Designing an antibody Fv against a bacterial DUF3303 domain-containing protein

Target sequence: MKKFMVIETFRSGCKDLVYKRFEEKGRLLPQGLNFVESWLEKDGKRCFQLMETNNFSLFEIWIQNWNDLVDFEVIEIGEKPRAK

Starting Fv, numbered sequentially along each chain: VH: EVQLQESGPSLVKPSQTLSLTCSVTGDSVKRYYFSWIRKFPGNKLEYMGYISNDGRTYYHPSLKSRISITRDTSKNQHYLQLSSVTTEDTATYYCANLARGYWGEGTLVTVSA VL: DIVLTQSPATLSVTPGDSVSLSCRASQSVGDILHWYQQKSHESPRLLIKYATELDSGIPSRFSGSGSGTDFTLSINSVETEDFGMYFCQQQYSDHRTFGGGTKLEIK

The two are predicted to dock like this:
Amino acid sequence: MKKFMVIETFRSGCKDLVYKRFEEKGRLLPQGLNFVESWLEKDGKRCFQLMETNNFSLFEIWIQNWNDLVDFEVIEIGEKPRAK
Amino acid sequence: EVQLQESGPSLVKPSQTLSLTCSVTGDSVKRYYFSWIRKFPGNKLEYMGYISNDGRTYYHPSLKSRISITRDTSKNQHYLQLSSVTTEDTATYYCANLARGYWGEGTLVTVSA
Amino acid sequence: DIVLTQSPATLSVTPGDSVSLSCRASQSVGDILHWYQQKSHESPRLLIKYATELDSGIPSRFSGSGSGTDFTLSINSVETEDFGMYFCQQQYSDHRTFGGGTKLEIK
């Protein structure tokens, strides 16, 4: 599976609404898009979320469930960094 | 509410490049995926490709050598280029966000000598 | 390529009839299958998303069912404004595809 780091930036005033929707409906992930792990930025303004899928188009479906509250950047993760 | 509007030439000569613009209003182009779809005579729909919320593209394999989808976020627009057109490229062209069901009105492009 | 096969190609009915339109996928698309209506000289209109979810503003006489490879669009008591083309569309894979369509026409 290809791995992606997703940077989620809460839209102004929307953080509590994100947690409310999550509590009521879960992550709203389509089949084939997997959550691995997430970390909240120290100041709470962004979340860094590791995800995996073989079908990049599935991000559209997931993002559309959340883009009223959150702005997204999806970064494909390559190989582990190597010392020279 | 997001609105989409296609614009560009209605007549293109064979071997030329077809260039279309999709103007997006109501929200930022950076929040959505946008697709290009065409409808041939005979009511057949063909998915051409998409540009993602952060600019990644996907193209239909049969078009991959001829198609380019790009955007200009400062103008809130995205674009279709299809090179080396033939009469078989005559169709109504739509831009759309499929997940939200937002479609432009479509623009008929005729490829004719 | 995920091929979507729609049947029947044409369905002739009288207003008030109830009908079902079939869409079969060549491989599983989960529930990521949408139904569109397109009338002459109009853009496609989203009816059903994710196989079963009625889009906002769509009359309740429309419903969708199925998952995986077999999907159905049902219209309970067809109205005169319902005549036109119906397409299924999968959004599971990067290479998104449409079915060949079903024409709903007046008998």
């Amino acid at each position: 599976m290809k791995k992606f780091m997703v940077i989620e930036t809460f839209r102004s005033g929307c953080k509590d609404l994100v947690y409310k929707r999550f509590e009521e409906k879960g992550r709203l992930l389509p089949q084939g898009l997997n959550f691995v792990e997430s970390w909240l930025e120290k100041d709470g303004k962004r979340c860094f979320q590791l995800m995996e899928t073989n079908n990049f188009s599935l991000f559209e479906i997931w993002i559309q469930n959340w883009n009223d509250l959150v702005d997204f950047e999806v970064i494909e993760i390559g190989e582990k960094p190597r010392a020279k | 509410e997001v609105q989409l509007q296609e614009s560009g030439p209605s007549l293109v000569k064979p071997s030329q490049t077809l260039s279309l613009t999709c103007s997006v209003t109501g929200d930022s182009v950076k929040r959505y995926y946008f697709s290009w779809i065409r409808k041939f005579p005979g009511n057949k729909l063909e998915y051409m490709g998409y540009i993602s919320n952060d600019g990644r593209t996907y193209y239909h394999p049969s078009l991959k050598s001829r198609i380019s989808i790009t955007r200009d976020t400062s103008k809130n627009q995205h674009y279709l280029q299809l090179s080396s057109v033939t009469t078989e490229d005559t169709a109504t062209y739509y831009c759309a966000n499929l997940a939200r069901g937002y479609w432009g009105e479509g623009t008929l492009v005729t490829v004719s000598a | 390529d995920i091929v979507l096969t729609q049947s029947p190609a044409t369905l002739s009915v009288t207003p008030g009839d109830s009908v079902s339109l079939s869409c079969r996928a060549s491989q599983s698309v989960g529930d990521i299958l949408h139904w569109y209506q397109q009338k002459s000289h109009e853009s496609p209109r989203l009816l059903i998303k994710y196989a079963t979810e009625l889009d906002s503003g769509i009359p309740s006489r429309f419903s969708g069912s199925g998952s995986g490879t077999d999907f159905t669009l049902s219209i309970n008591s067809v109205e005169t404004e319902d005549f036109g083309m119906y397409f299924c569309q999968q959004q599971y894979s990067d290479h998104r595809t449409f079915g060949g369509g079903t024409k709903l026409e007046i008998k």

All structures and binding effects described here are computed predictions, not measurements.

What happens with heavy-chain Asp54→Leu, in CDR-H2?

Result: This mutation is predicted to weaken binding sharply. Asp54 hydrogen-bonds to the backbone of target Val74, on a strand, which leucine's side chain cannot do. The variant cannot be placed reliably on the target, so its new contacts are unknown.

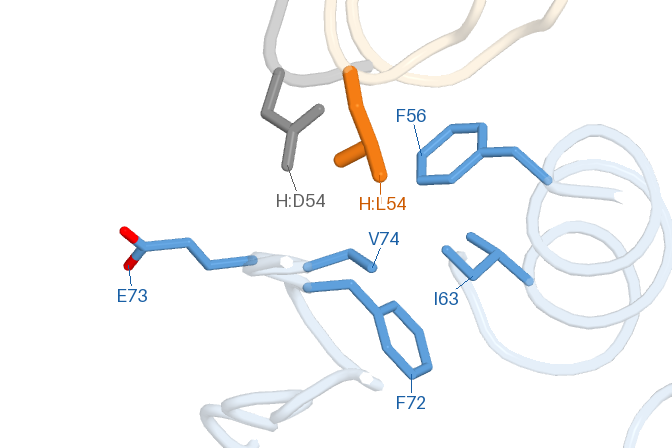
Heavy-chain Asp54→Leu near target Phe72, Glu73 and Val74, with the old side chain gray, the new one orange and target residues blue. In every panel, a dashed line is a polar contact in that particular model; the description keeps to bonds found in a majority of the models.

How does heavy-chain Tyr33→Phe, in CDR-H1, affect binding?

Result: The variant is predicted to bind much more tightly, and it becomes the parent sequence. Either ring rests against Phe56, Phe59 and Glu60 on a target helix, and the heavy-chain Ala99 backbone gains a hydrogen bond to Glu60. Tyrosine's hydroxyl has no evident target partner, so removing it probably spares the cost of burying a polar group.

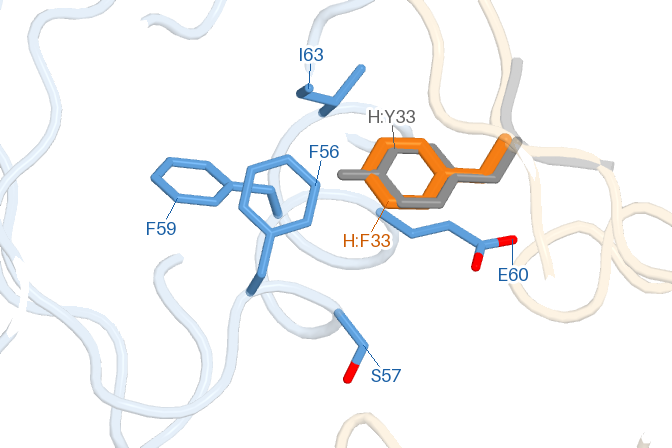
Heavy-chain Tyr33→Phe beside target Phe56, Phe59 and Glu60.

What is the effect of light-chain Tyr92→His, in CDR-L3?

Result: Predicted binding is about the same, and the parent sequence stays. Tyrosine lies against target Leu58, whereas histidine bonds through its backbone to target Asn55. Light-chain Gln91 trades its hydrogen bond to target Glu60 for bonds to Asn55 and Ser57, while other contacts with Glu60 and Ile61 are lost. Gains and losses seem to cancel.

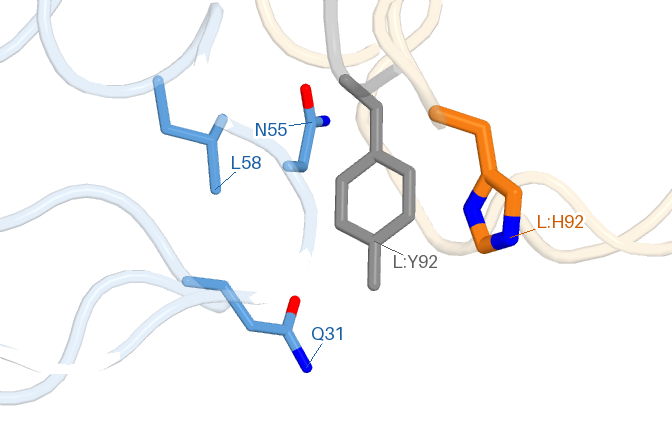
Light-chain Tyr92→His with target Gln31, Asn55 and Leu58.

How does light-chain Arg96→Tyr, in CDR-L3, fare?

Result: It is expected to hurt binding and is dropped. Arginine forms a salt bridge with target Glu60. Tyrosine hydrogen-bonds to that glutamate and touches target Ser57, but a neutral hydroxyl probably compensates the charge less well. Heavy-chain Asn97 also loses its bond to Glu60.

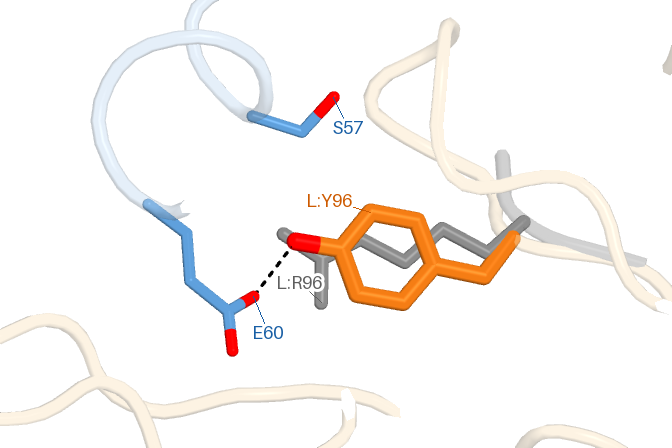
Light-chain Arg96→Tyr facing target Ser57 and Glu60.

What does light-chain Gly30→Tyr, in CDR-L1, do?

Result: The mutation is predicted to boost binding and joins Phe33 in the parent sequence. Glycine, having no side chain, only grazes Gln31 in a target loop. The tyrosine ring settles against that glutamine, and the extra contact surface is the likely benefit.

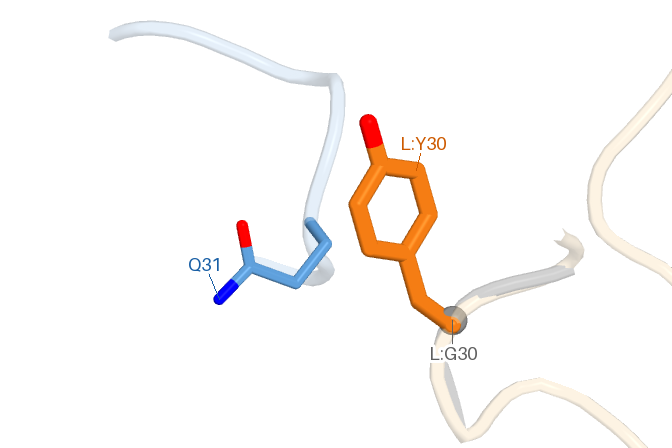
Light-chain Gly30→Tyr next to target Gln31.

What follows from light-chain Tyr92→Phe?

Result: Binding is predicted to hold roughly steady, so Tyr92 remains. In the current parent sequence, tyrosine touches target Asn55 and Leu58 and hydrogen-bonds to Asn55. Phenylalanine keeps only the Leu58 contact and adds a bond from its backbone to target Ser57. The hydroxyl appears dispensable here.

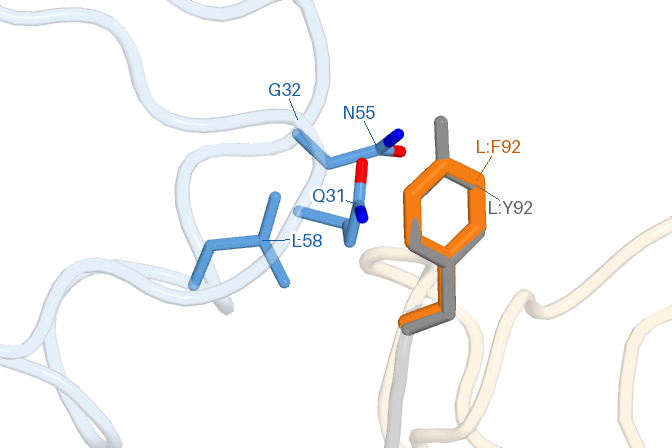
Light-chain Tyr92→Phe near target Asn55 and Leu58.

How does binding respond to heavy-chain Arg56→Gly, in CDR-H2?

Result: The variant is predicted to bind more weakly and is set aside. Arginine lies along target Phe56 and forms a salt bridge with target Glu76. Glycine makes no lasting contact, and heavy-chain Ser52 also loses touch with Phe56. These losses apparently outweigh any relief from removing a positive charge near target Lys2.

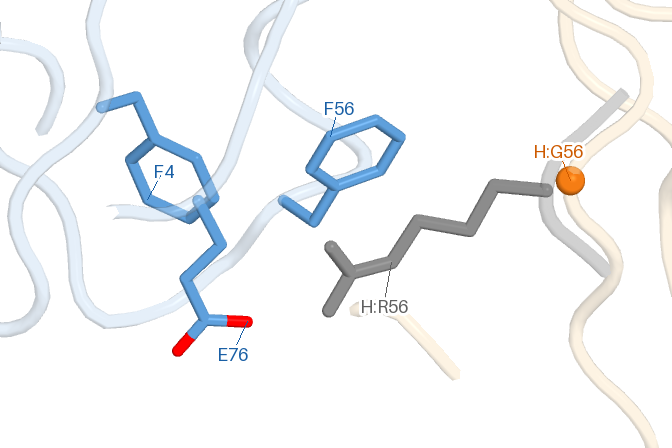
Heavy-chain Arg56→Gly with target Phe4, Phe56 and Glu76.

What happens with heavy-chain Phe33→Tyr, which restores the starting residue?

Result: This is predicted to diminish binding, so Phe33 stays. Both rings meet target Phe56, Phe59 and Glu60, so the contacts alone do not explain the difference. The comparison now favors phenylalanine in both directions, supporting the inference that a hydroxyl is unwelcome here.

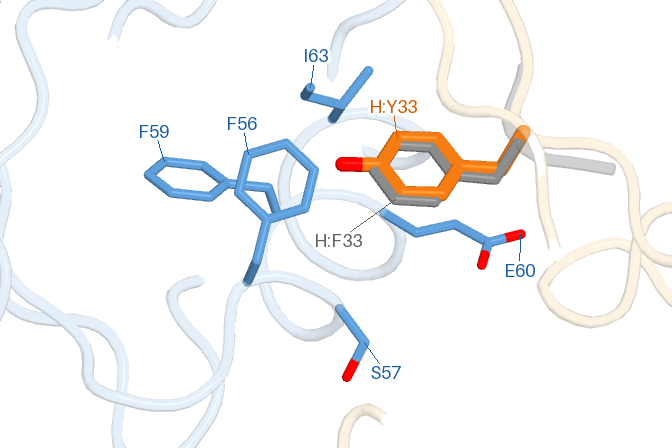
Heavy-chain Phe33→Tyr against target Phe56, Phe59 and Glu60.

And what of heavy-chain Phe33→Ile?

Result: Isoleucine is expected to hurt binding severely and is discarded. The model finds no dependable arrangement for this complex. Hydrophobicity alone seems insufficient: a shorter, branched side chain probably cannot replace a flat ring against target Phe56 and Phe59.

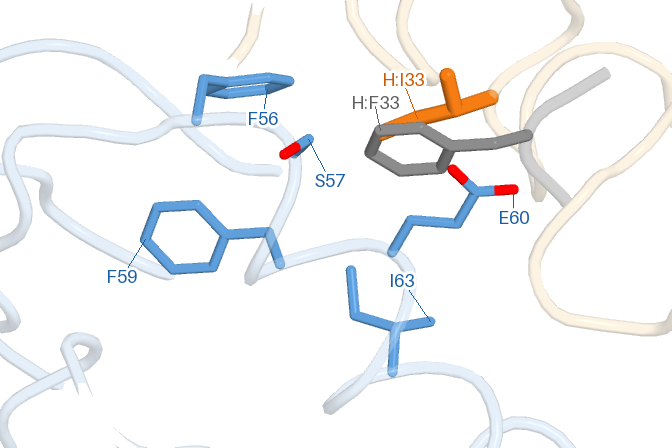
Heavy-chain Phe33→Ile among target Phe56, Phe59, Glu60 and Ile63.

What is the effect of heavy-chain Arg100→Lys, in CDR-H3?

Result: Little change in binding is predicted, and Arg100 is retained. Both long, positive side chains lie against target Gln64 and hydrogen-bond to its backbone. The variant lacks the bond to target Asn67 and the one from its own backbone to Gln64, which suggests that these contribute little.

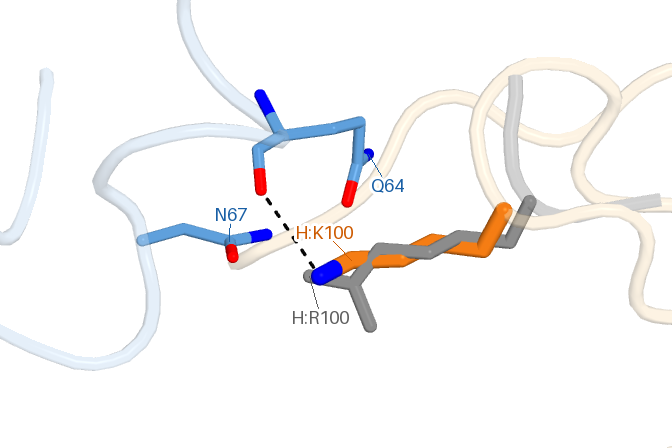
Heavy-chain Arg100→Lys alongside target Gln64 and Asn67.

How does light-chain Asp94→Tyr, in CDR-L3, fare?

Result: It is predicted to weaken binding greatly and is not kept. Aspartate hydrogen-bonds to the backbone of target Phe56 and Ser57, near the start of a helix, where a small negative group suits exposed amides. Tyrosine spreads over target Asn55, Phe56 and Ser57 but bonds only to Phe56. Its bulk may also disturb its neighbors: heavy-chain Tyr50 loses contact with Phe56, and light-chain Ser93 its bond to Ser57.

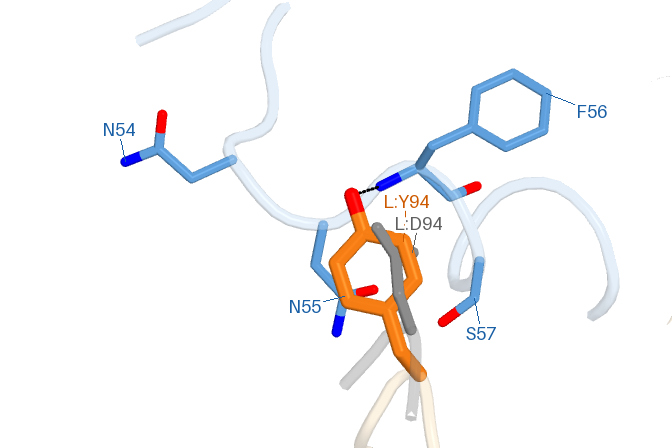
Light-chain Asp94→Tyr beside target Asn55, Phe56 and Ser57.

What does heavy-chain Arg31→Met, in CDR-H1, do?

Result: A large loss of binding is predicted, and the parent sequence is unchanged. Arginine forms a salt bridge with target Asp71 and leans on target Arg11 despite their like charges. Methionine loses both, keeping the backbone bond to target Asn67 and resting against that residue. CDR-H3 contacts with target Glu60 and Gln64 also disappear, so the salt bridge may help position the heavy chain.

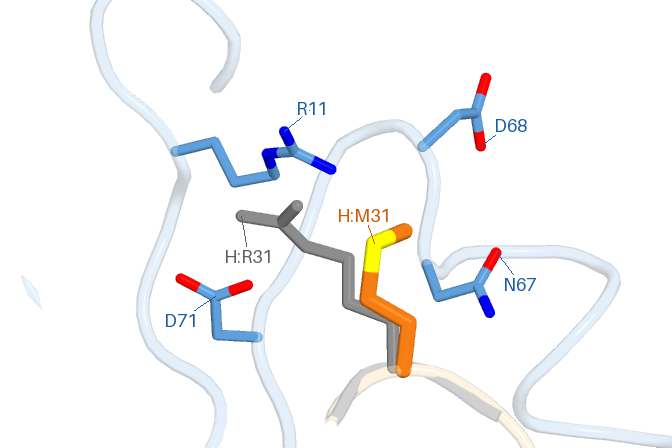
Heavy-chain Arg31→Met with target Arg11, Asn67 and Asp71.

How does binding respond to light-chain Gln91→Leu, in CDR-L3?

Result: The mutation is predicted to strengthen binding and enters the parent sequence. Glutamine hydrogen-bonds to target Glu60 and touches Ile61, whereas leucine only brushes target Ser57, Leu58 and Ile61. Its own contacts do not explain the gain. The heavy-chain Leu98 backbone now bonds to Glu60, so the benefit may be indirect.

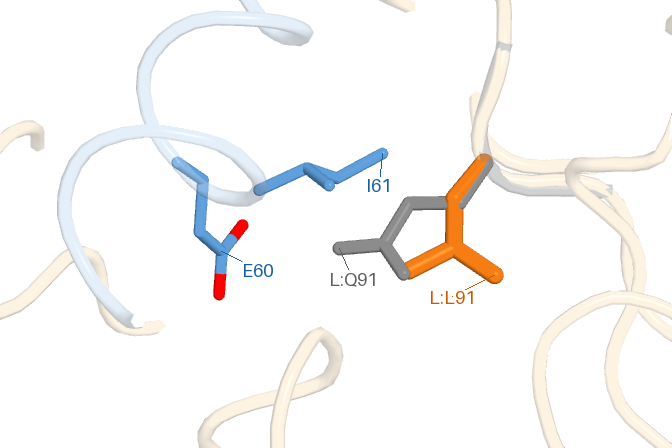
Light-chain Gln91→Leu near target Glu60 and Ile61.

What follows from heavy-chain Asp54→Ser?

Result: Predicted binding hardly moves, and Asp54 stays. Serine preserves the hydrogen bond to the backbone of target Val74. Together with the leucine variant, this suggests that the position needs a small hydrogen-bonding side chain, with charge optional.

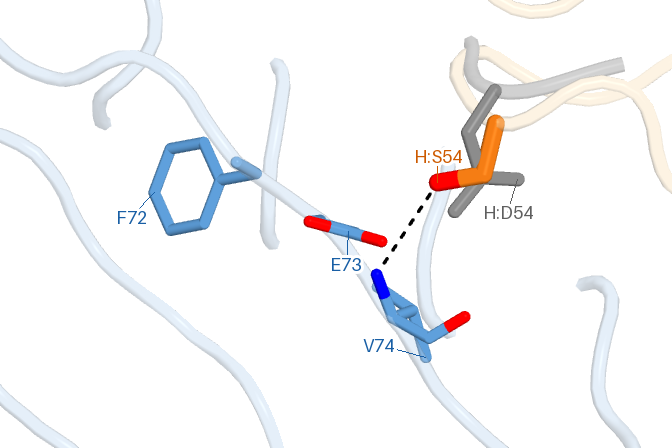
Heavy-chain Asp54→Ser next to target Phe72, Glu73 and Val74.

What happens with light-chain Ser93→Gln, in CDR-L3?

Result: The variant is predicted to bind about as well as the parent sequence, which keeps Ser93. Both residues bond to target Ser57 through their own backbone, which probably explains why the side chain matters little. Heavy-chain Arg100 no longer rests against target Gln64, at no evident cost.

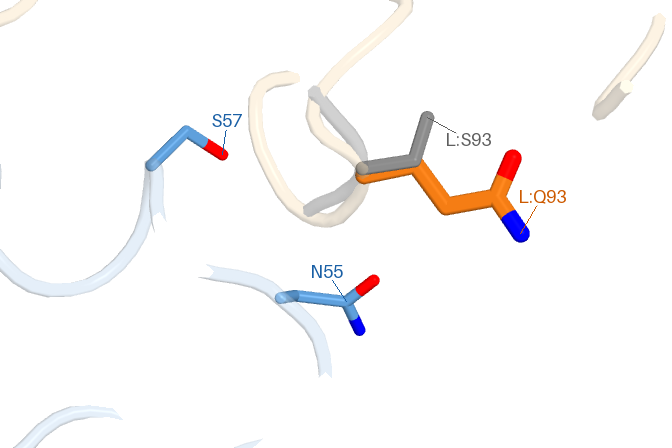
Light-chain Ser93→Gln with target Asn55 and Ser57.

How does light-chain Arg96→Tyr fare now that the parent sequence carries light-chain Tyr30 and Leu91?

Result: It is again predicted to diminish binding and is left out. Tyrosine still touches target Ser57 and hydrogen-bonds to Glu60, but gives up arginine's salt bridge and its bond to the Ser57 backbone. The same outcome in both backgrounds suggests that Glu60 prefers a positive partner here.

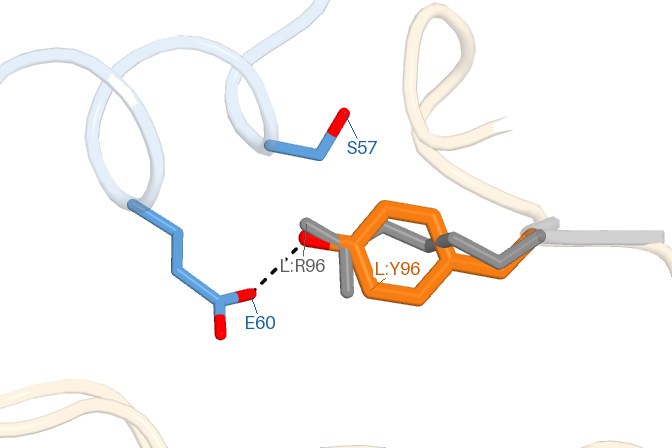
Light-chain Arg96→Tyr beside target Ser57 and Glu60.

The best design carries heavy-chain Tyr33→Phe + light-chain Gly30→Tyr + light-chain Gln91→Leu. It is predicted to bind much more tightly than the starting Fv, with a confidently modelled interface.

Final sequence: VH: EVQLQESGPSLVKPSQTLSLTCSVTGDSVKRYFFSWIRKFPGNKLEYMGYISNDGRTYYHPSLKSRISITRDTSKNQHYLQLSSVTTEDTATYYCANLARGYWGEGTLVTVSA VL: DIVLTQSPATLSVTPGDSVSLSCRASQSVYDILHWYQQKSHESPRLLIKYATELDSGIPSRFSGSGSGTDFTLSINSVETEDFGMYFCQQLYSDHRTFGGGTKLEIK

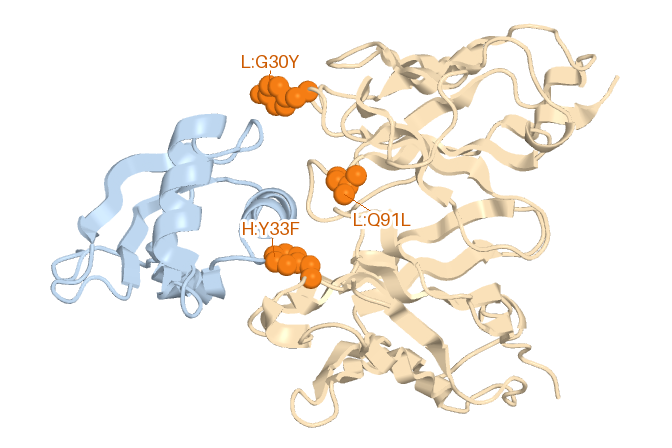
The final complex, with the target pale blue, the binder pale orange and the side chains that differ from the start as orange spheres.

The predictions favor a binder centered on the target helix spanning Phe56 to Gln64. Heavy-chain position 33 does best with phenylalanine against target Phe56 and Phe59, and light-chain position 94 with aspartate at the Phe56 and Ser57 backbone. Arginines at light-chain 96, heavy-chain 31 and heavy-chain 56 are favored opposite target Glu60, Asp71 and Glu76, respectively. Heavy-chain 54 suits a small polar residue that can bond to the target Val74 backbone.

Tyrosine at light-chain 30, against target Gln31, and leucine at light-chain 91 are also favored. There is more freedom at light-chain 92 (tyrosine, phenylalanine or histidine), light-chain 93 (serine or glutamine) and heavy-chain 100 (arginine or lysine). The predictions argue against neutralizing the salt-bridging arginines, placing tyrosine or isoleucine at heavy-chain 33, and replacing the backbone-binding aspartates with bulkier, more hydrophobic side chains.